The binder covered a long, helical surface of tektin from the rust fungus Austropuccinia psidii MF-1, where leucines, isoleucines and a few aromatic rings lay between charged and polar side chains. The sequence used may be just one domain of the protein.

Target sequence: MDVSFNKIGTELKNSRSNINELKNNDRTLTEWCRVTNARLVSISNTCDRIVKKCQVQNHELEDISFSHINDELTILKSHILEIVDNTNIFVTHLARSDSERQELKNELIAHVEQSHKNNETNQHIARHSTPLTEEKHCFKESLTPFPGENV

Starting binder: MESERLDRLFDRLDERMARLEAIADELESSDDPETHAIGRALRILVASLREVKAEQAELRRVLDRMARR

Backbone model:
Amino acid sequence: MDVSFNKIGTELKNSRSNINELKNNDRTLTEWCRVTNARLVSISNTCDRIVKKCQVQNHELEDISFSHINDELTILKSHILEIVDNTNIFVTHLARSDSERQELKNELIAHVEQSHKNNETNQHIARHSTPLTEEKHCFKESLTPFPGENV
Amino acid sequence: MESERLDRLFDRLDERMARLEAIADELESSDDPETHAIGRALRILVASLREVKAEQAELRRVLDRMARR
């Protein structure tokens, strides 16, 4: 098999980024969804290349049923594309939630300004988010989902 | 969110990956270099798909957590 299979695997590993800041930025999560979809599409395209390779080798694969390999890869592609569609729904939902989050964030900022005199701003440092966000309860989530991103 | 649908898709994906790994085991036991190469390619494909599946599962958990607010 050619180098493109190893490259696809390597690209999937290398495109995982540290997402410690993702809780602060819905656009970063949208990029994560899109990168993951691109990986799935690449895997689907790889299925096509394997099928073509098997078709060329059909008379030399007599002991191994080409139709079984083709059937399994065809079903796999169908499942991959369903996952891509599901991820696109997540992206759409995230875009709508971004607008709703902005309105909630504005409301929360107004409440914090009203209670500024209570001297309780920042009492929940443990819920702080990393830079760029002032979320209402941005807990320190363990969302470093790829601690082994350097594999 | 469509969490039950995604769970069913992951189960079906796991079934396909297991079958492809069994095929890869058979092909990689062949003395024919082209047959062995196809088996190797299938194994690499499944390994890559497992990694992406784990990413999708983690992404879904993050999105579900954020949607609950």
């Amino acid at each position: 098999m050619d180098v493109s299979f190893n490259k696809i695997g390597t690209e999937l590993k290398n495109s995982r980024s540290n997402i410690n800041e993702l809780k602060n930025n819905d656009r970063t999560l949208t990029e994560w969804c899109r990168v993951t979809n691109a990986r799935l599409v690449s895997i689907s395209n790889t299925c096509d290349r394997i099928v073509k390779k098997c078709q060329v080798q059909n008379h030399e694969l007599e002991d191994i049923s080409f139709s079984h390999i083709n059937d399994e890869l065809t079903i796999l592609k169908s499942h991959i594309l369903e996952i891509v569609d599901n991820t696109n729904i997540f992206v759409t939902h995230l875009a709508r939630s971004d607008s709703e989050r902005q309105e909630l964030k504005n409301e929360l900022i107004a409440h914090v300004e009203q209670s500024h005199k209570n001297n309780e701003t920042n009492q929940h440092i443990a819920r702080h988010s990393t830079p760029l966000t002032e979320e209402k309860h941005c807990f320190k989530e363990s969302l470093t989902p790829f601690p082994g991103e350097n594999v | 969110m469509e969490s039950e649908r995604l769970d069913r898709l992951f189960d079906r994906l796991d079934e396909r990956m297991a079958r492809l790994e069994a095929i890869a085991d058979e092909l990689e036991s062949s003395d024919d270099p082209e047959t062995h190469a196809i088996g190797r390619a299938l194994r690499i494909l499944v390994a890559s798909l497992r990694e992406v599946k784990a990413e999708q599962a983690e992404l879904r958990r993050v999105l579900d957590r954020m949607a609950r607010r």

The binder was a 69-residue minibinder with two helices joined by a loop. Its first helix lay along the target from I69 to I83, while its second ran past target I50, I43 and W32. All structures and binding effects described here were computed, and none was measured. Each mutant carried one change to the incumbent, the best binder up to that point.

## Mutant 1: L45F

With L45F, predicted affinity fell sharply. The leucine, in the binder's second helix, had rested against target I43, T46 and C47. Phenylalanine kept those partners and also reached I50, L73 and L76, but binder A41 lost target I50 and binder L20 lost target E72. The ring may have been too bulky, gaining contacts at its neighbours' expense.

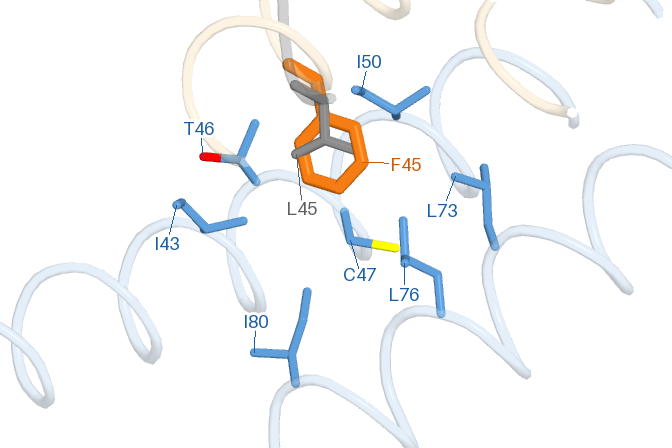
L45F beside target I43, T46, C47, I50, L73 and L76, with the old side chain gray, the new one orange and target residues blue. In every panel, a dashed line is a polar contact in that particular model; the text follows the consensus of the predictions, so the two can differ.

## Mutant 2: L59V

L59V came out behind in the prediction. Farther along the second helix, leucine had spanned target W32 and C33, whereas valine reached only W32. Binder Q56 also lost target I83. Valine is shorter and less comfortable in a helix, and either property could have contributed.

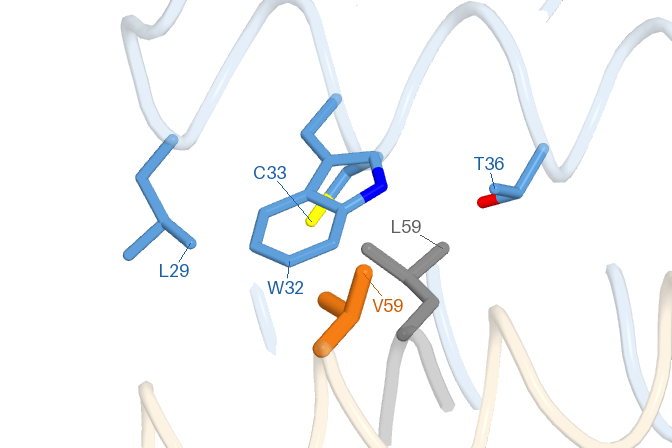
L59V with target L29, W32, C33 and T36.

## Mutant 3: E51P

E51P left predicted affinity about where it was. The glutamate had formed a salt bridge with the target's R16, and proline found no steady partner. That bridge was apparently dispensable. Proline usually disrupts a helix, and the contacts did not explain why it was tolerated here. The starting design stayed in place.

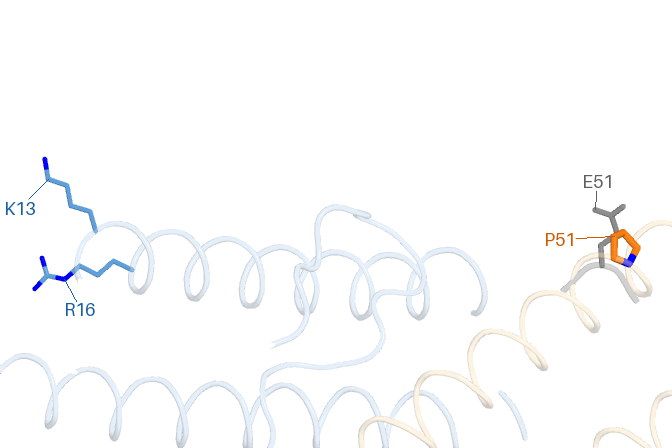
E51P with target K13 and R16.

## Mutant 4: L6H

The prediction put L6H level with the incumbent. Near the start of the first helix, leucine had only grazed target N86. Histidine settled against target F90 as the binder shifted position, and binder L42 picked up target I69. The new arrangement offered no net advantage.

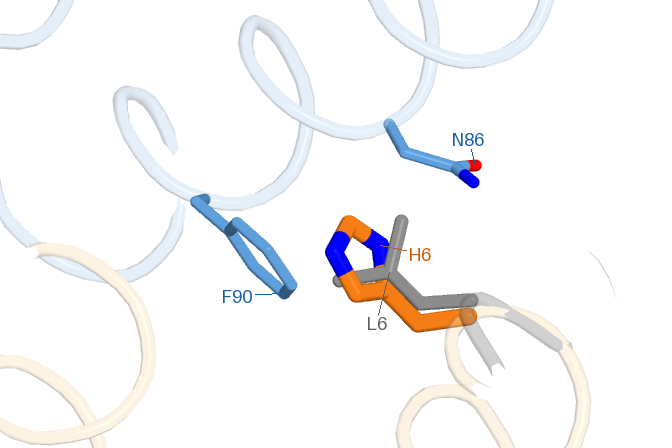
L6H with target N86 and F90.

## Mutant 5: E55W

Predicted affinity fell with E55W. A second-helix salt bridge to target R39 gave way to tryptophan packing against W32, V35 and R39. Over on the first helix, binder R16 and L20 both lost target L76, suggesting that the large ring was accommodated at a cost to the fit elsewhere.

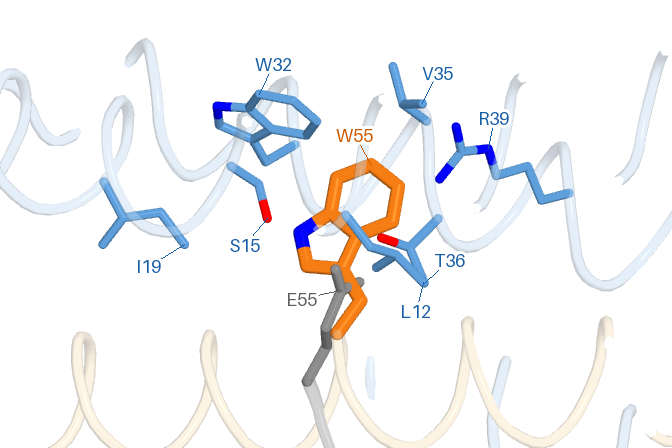
E55W with nearby target residues, including W32, V35 and R39.

## Mutant 6: V52D

V52D finished behind the incumbent in the prediction. Like valine, aspartate sat against target R39 and L40, but it formed no salt bridge with the arginine. Binder E55 gained target W32, while binder Q56 lost I83. Putting a polar group against a leucine probably cost more in lost hydration than it returned.

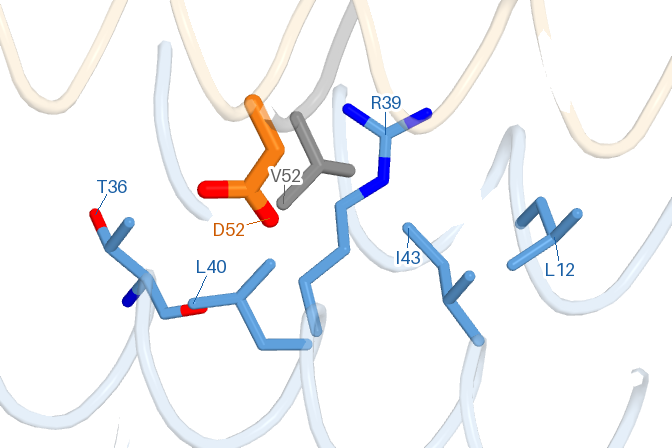
V52D with target T36, R39, L40 and I43.

## Mutant 7: I23D

With I23D, predicted affinity rose. Late in the first helix, isoleucine had leaned on target I69. Aspartate kept that contact and added a hydrogen bond to H68. Around the loop, binder L27 met target F66, and binder D32 and T35 formed hydrogen bonds with target Q57. The gain may have come from this whole end seating better. I23D became the incumbent.

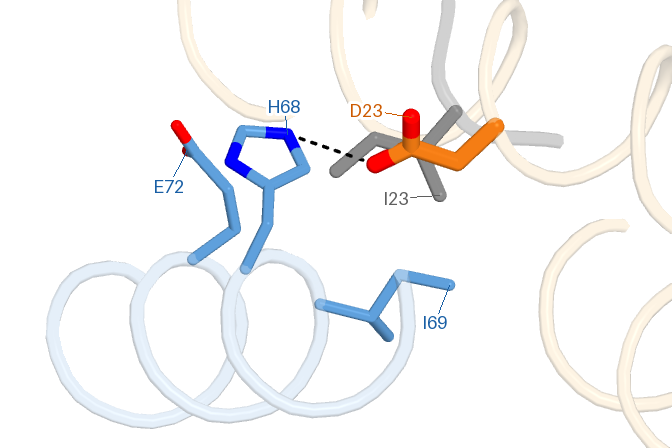
I23D with target H68, I69 and E72.

## Mutant 8: Q56R

Q56R made no real difference to predicted affinity. In the second helix, glutamine had touched target T36 and I83 and hydrogen-bonded to T87, while arginine held no steady contact. New packing by binder S3 on target F90, and binder L6 on target N86 and T87, may have offset the loss.

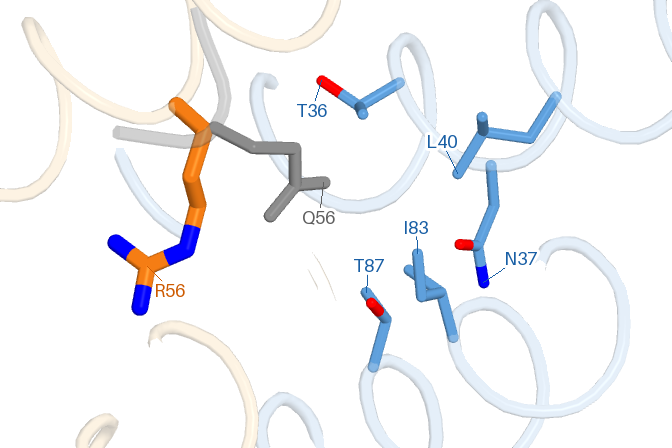
Q56R with target T36, N37, L40, I83 and T87.

## Mutant 9: R19S

R19S and the incumbent came out about even in the prediction. The first-helix arginine had packed against target E72 and formed a salt bridge with it, and serine substituted a hydrogen bond. A small polar group seemed sufficient, perhaps because binder R16 also paired with that glutamate.

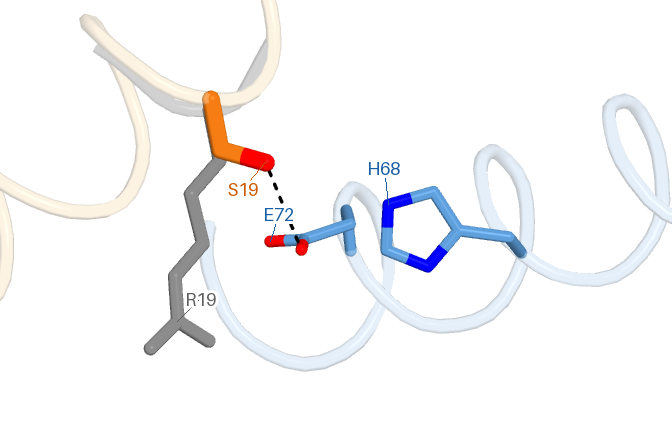
R19S with target H68 and E72.

## Mutant 10: M17F

M17F came out ahead in the prediction. Both side chains only brushed target L76, so direct contact did not explain the gain. Elsewhere, binder L6 and Q56 engaged target N86, and binder L59 reached target F90. Some contacts disappeared, including binder D23's hydrogen bond to target H68, which was evidently not essential. The ring may have adjusted how the binder's own helices packed. The new incumbent carried M17F+I23D.

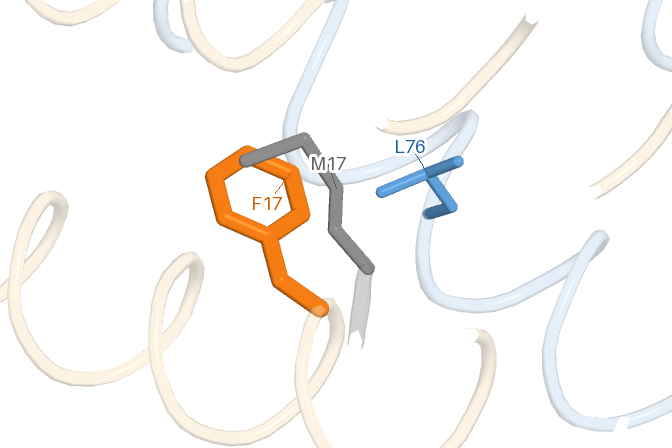
M17F with target L76.

## Mutant 11: S48E

Predicted affinity held steady with S48E. Glutamate kept the serine's contact with target I43 and added a salt bridge from the second helix to target R39. Binder E51 and E55 already paired with that arginine in the incumbent, so another acid may have had little to offer.

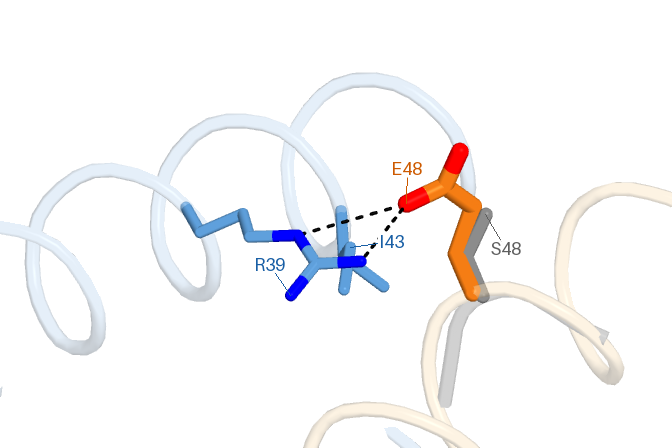
S48E with target R39 and I43.

## Mutant 12: R16Y

Changing the binder by R16Y lowered predicted affinity. This first-helix arginine had lain along target E72, I75 and L76, forming a salt bridge with E72. Tyrosine touched E72, I75 and H79 but gave up both the bridge and L76. Arginine's flexible stem and charged tip probably suited this mixed patch better.

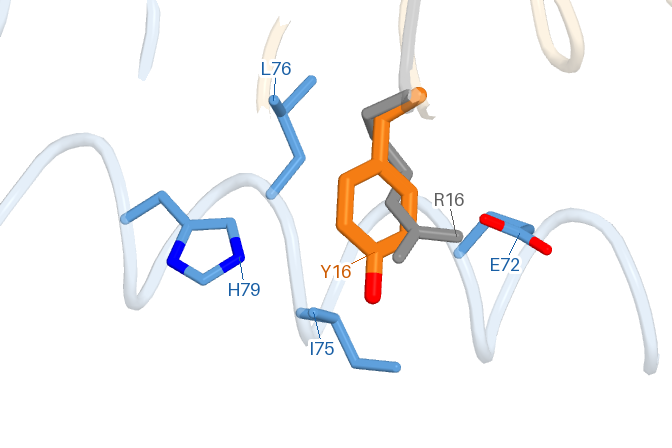
Binder R16Y with target E72, I75, L76 and H79, the old binder laid onto the new pose.

## Mutant 13: L13I

L13I came out far behind in the prediction. Isoleucine preserved the leucine's contacts with target H79 and I83 and even added L76. Farther along the first helix, however, binder R16 lost target L76 and binder L20 lost E72 and L73. Isoleucine branches closer to the backbone, which may have kept the helix from lying snugly.

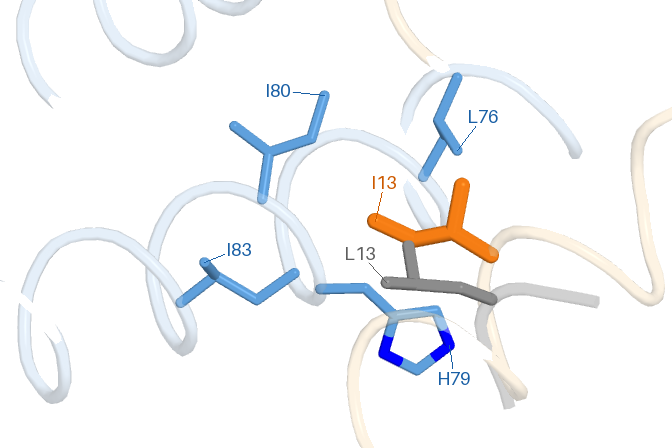
L13I with target L76, H79, I80 and I83.

## Mutant 14: F17Y

A large drop in predicted affinity followed F17Y. Tyrosine lost even the phenylalanine's faint touch on target L76, and the binder shifted. Binder L9, L42 and Q56 lost their contacts with target H79, I50 and N86, respectively. The added hydroxyl may have been a poor fit in a snug, oily space within the binder.

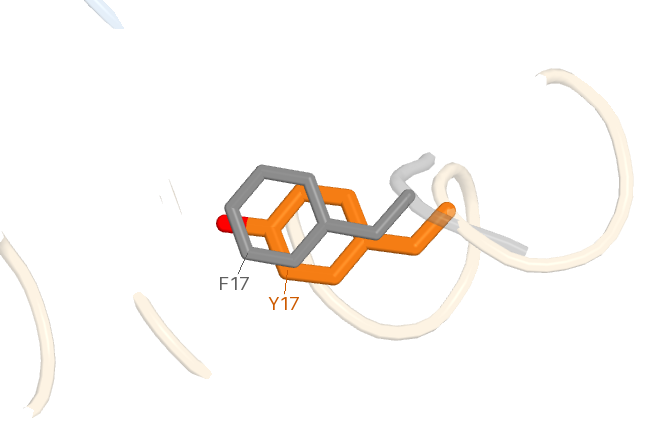
F17Y, with the old binder laid onto the new pose and no target residue close enough to draw.

## Mutant 15: L49Y

Predicted affinity fell steeply with L49Y. From the second helix, leucine had connected target I43 with L76 and I80, while tyrosine scarcely reached I43. Binder L9 and R12 also lost target H79, and binder R19 lost its packing on target E72. This hydrophobic hollow seemed unable to take a larger ring with a polar tip.

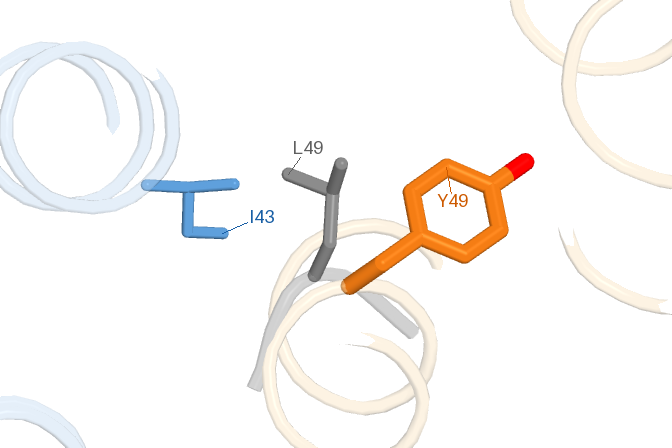
L49Y with target I43, the old binder laid onto the new pose.

## Mutant 16: F17W

F17W trailed the incumbent by a wide margin in the prediction. Tryptophan, like phenylalanine, only skimmed target L76, but binder R12, L13 and R16 lost target H79, I83 and L76, respectively. Taken with methionine and tyrosine, this suggested a space that phenylalanine filled well and that anything larger or more polar disturbed.

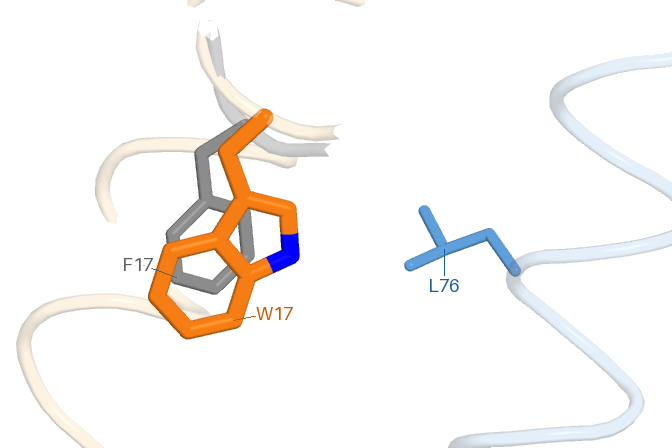
F17W with target L76, the old binder laid onto the new pose.

## Mutant 17: L63V

With L63V, predicted affinity was essentially unchanged. Near the end of the second helix, valine kept the leucine's contacts with target F90 and L94 and added H93, while binder R60 also reached F90. This outlying site appeared to accept either hydrophobic side chain.

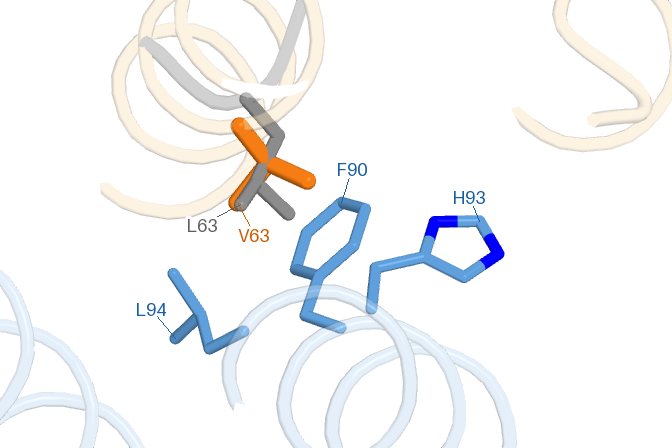
L63V with target F90, H93 and L94, the old binder laid onto the new pose.

## Mutant 18: V52T

V52T brought predicted affinity down. Threonine retained the valine's packing on target L40 and added a hydrogen bond to R39, but binder L6, L13 and R16 lost target N86, I83 and L76. Since threonine is nearly valine's shape and aspartate had also fallen behind, polarity was the likely problem.

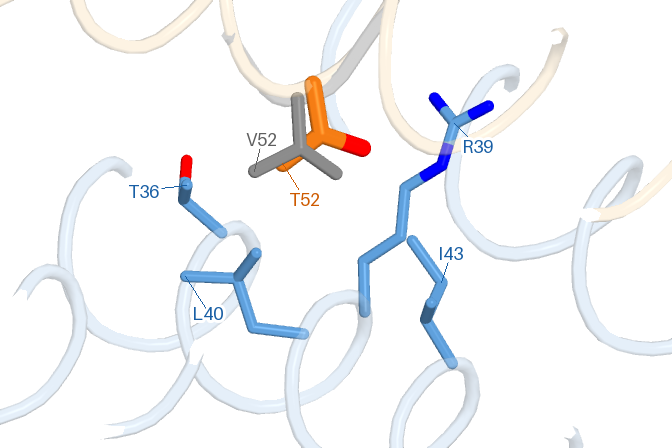
V52T with target T36, R39, L40 and I43, the old binder laid onto the new pose.

## Mutant 19: E55M

E55M came out neither ahead nor behind in the prediction. Methionine gave up the salt bridge to target R39, kept W32 and added T36. The bridge therefore looked replaceable, which made bulk or rigidity a likelier reason than lost charge for tryptophan's earlier setback.

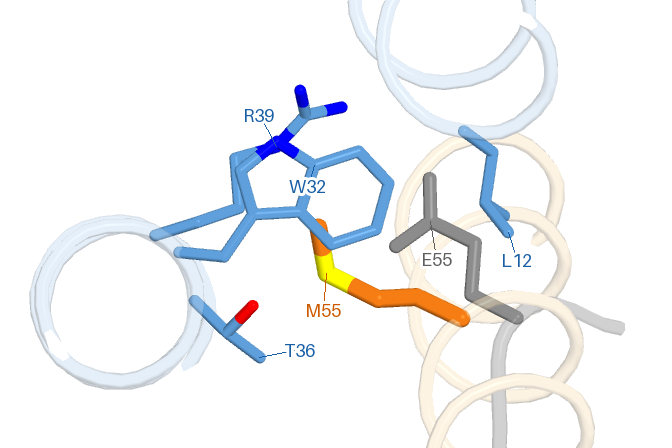
E55M with target L12, W32, T36 and R39.

## What this target wants

The best design overall was M17F+I23D, which had a confidently modelled interface and higher predicted affinity than the start.

Final binder: MESERLDRLFDRLDERFARLEADADELESSDDPETHAIGRALRILVASLREVKAEQAELRRVLDRMARR

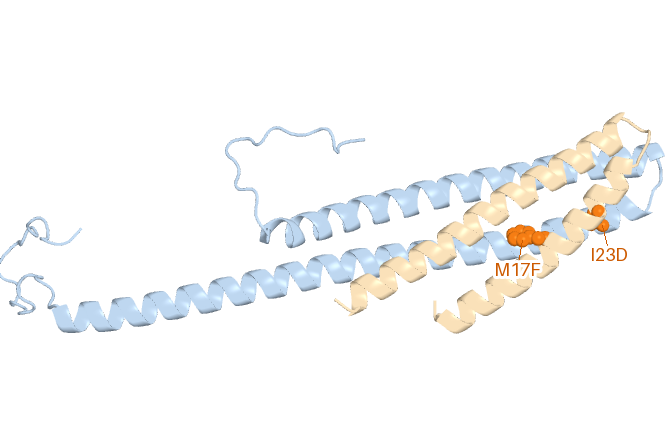
The final complex, with the target pale blue, the binder pale orange and the side chains that differ from the start shown as orange spheres.

The predictions favored a closely fitted hydrophobic core. That meant binder L13 against target H79 and I83, binder L45 against target I43, T46, C47 and I50, and binder L49 against target I43, L76 and I80. They also preferred nonpolar valine at binder position 52, beside target L40, and leucine over valine at 59, beside target W32. Phenylalanine was the best residue tried at binder position 17, although it hardly met the target.

Among polar residues, the predictions favored arginine at binder position 16, paired with target E72, and aspartate at 23, near target H68 and I69. Binder positions 6, 19, 48, 51, 56 and 63 each tolerated the one alternative tried, and 55 accepted methionine.

The changes to avoid, by these predictions, were aromatic rings at binder positions 16, 45, 49 and 55, tyrosine or tryptophan at 17, isoleucine at 13 and polar groups at 52. An extra contact at the changed residue was a poor guide, because it often came with losses elsewhere along the helices.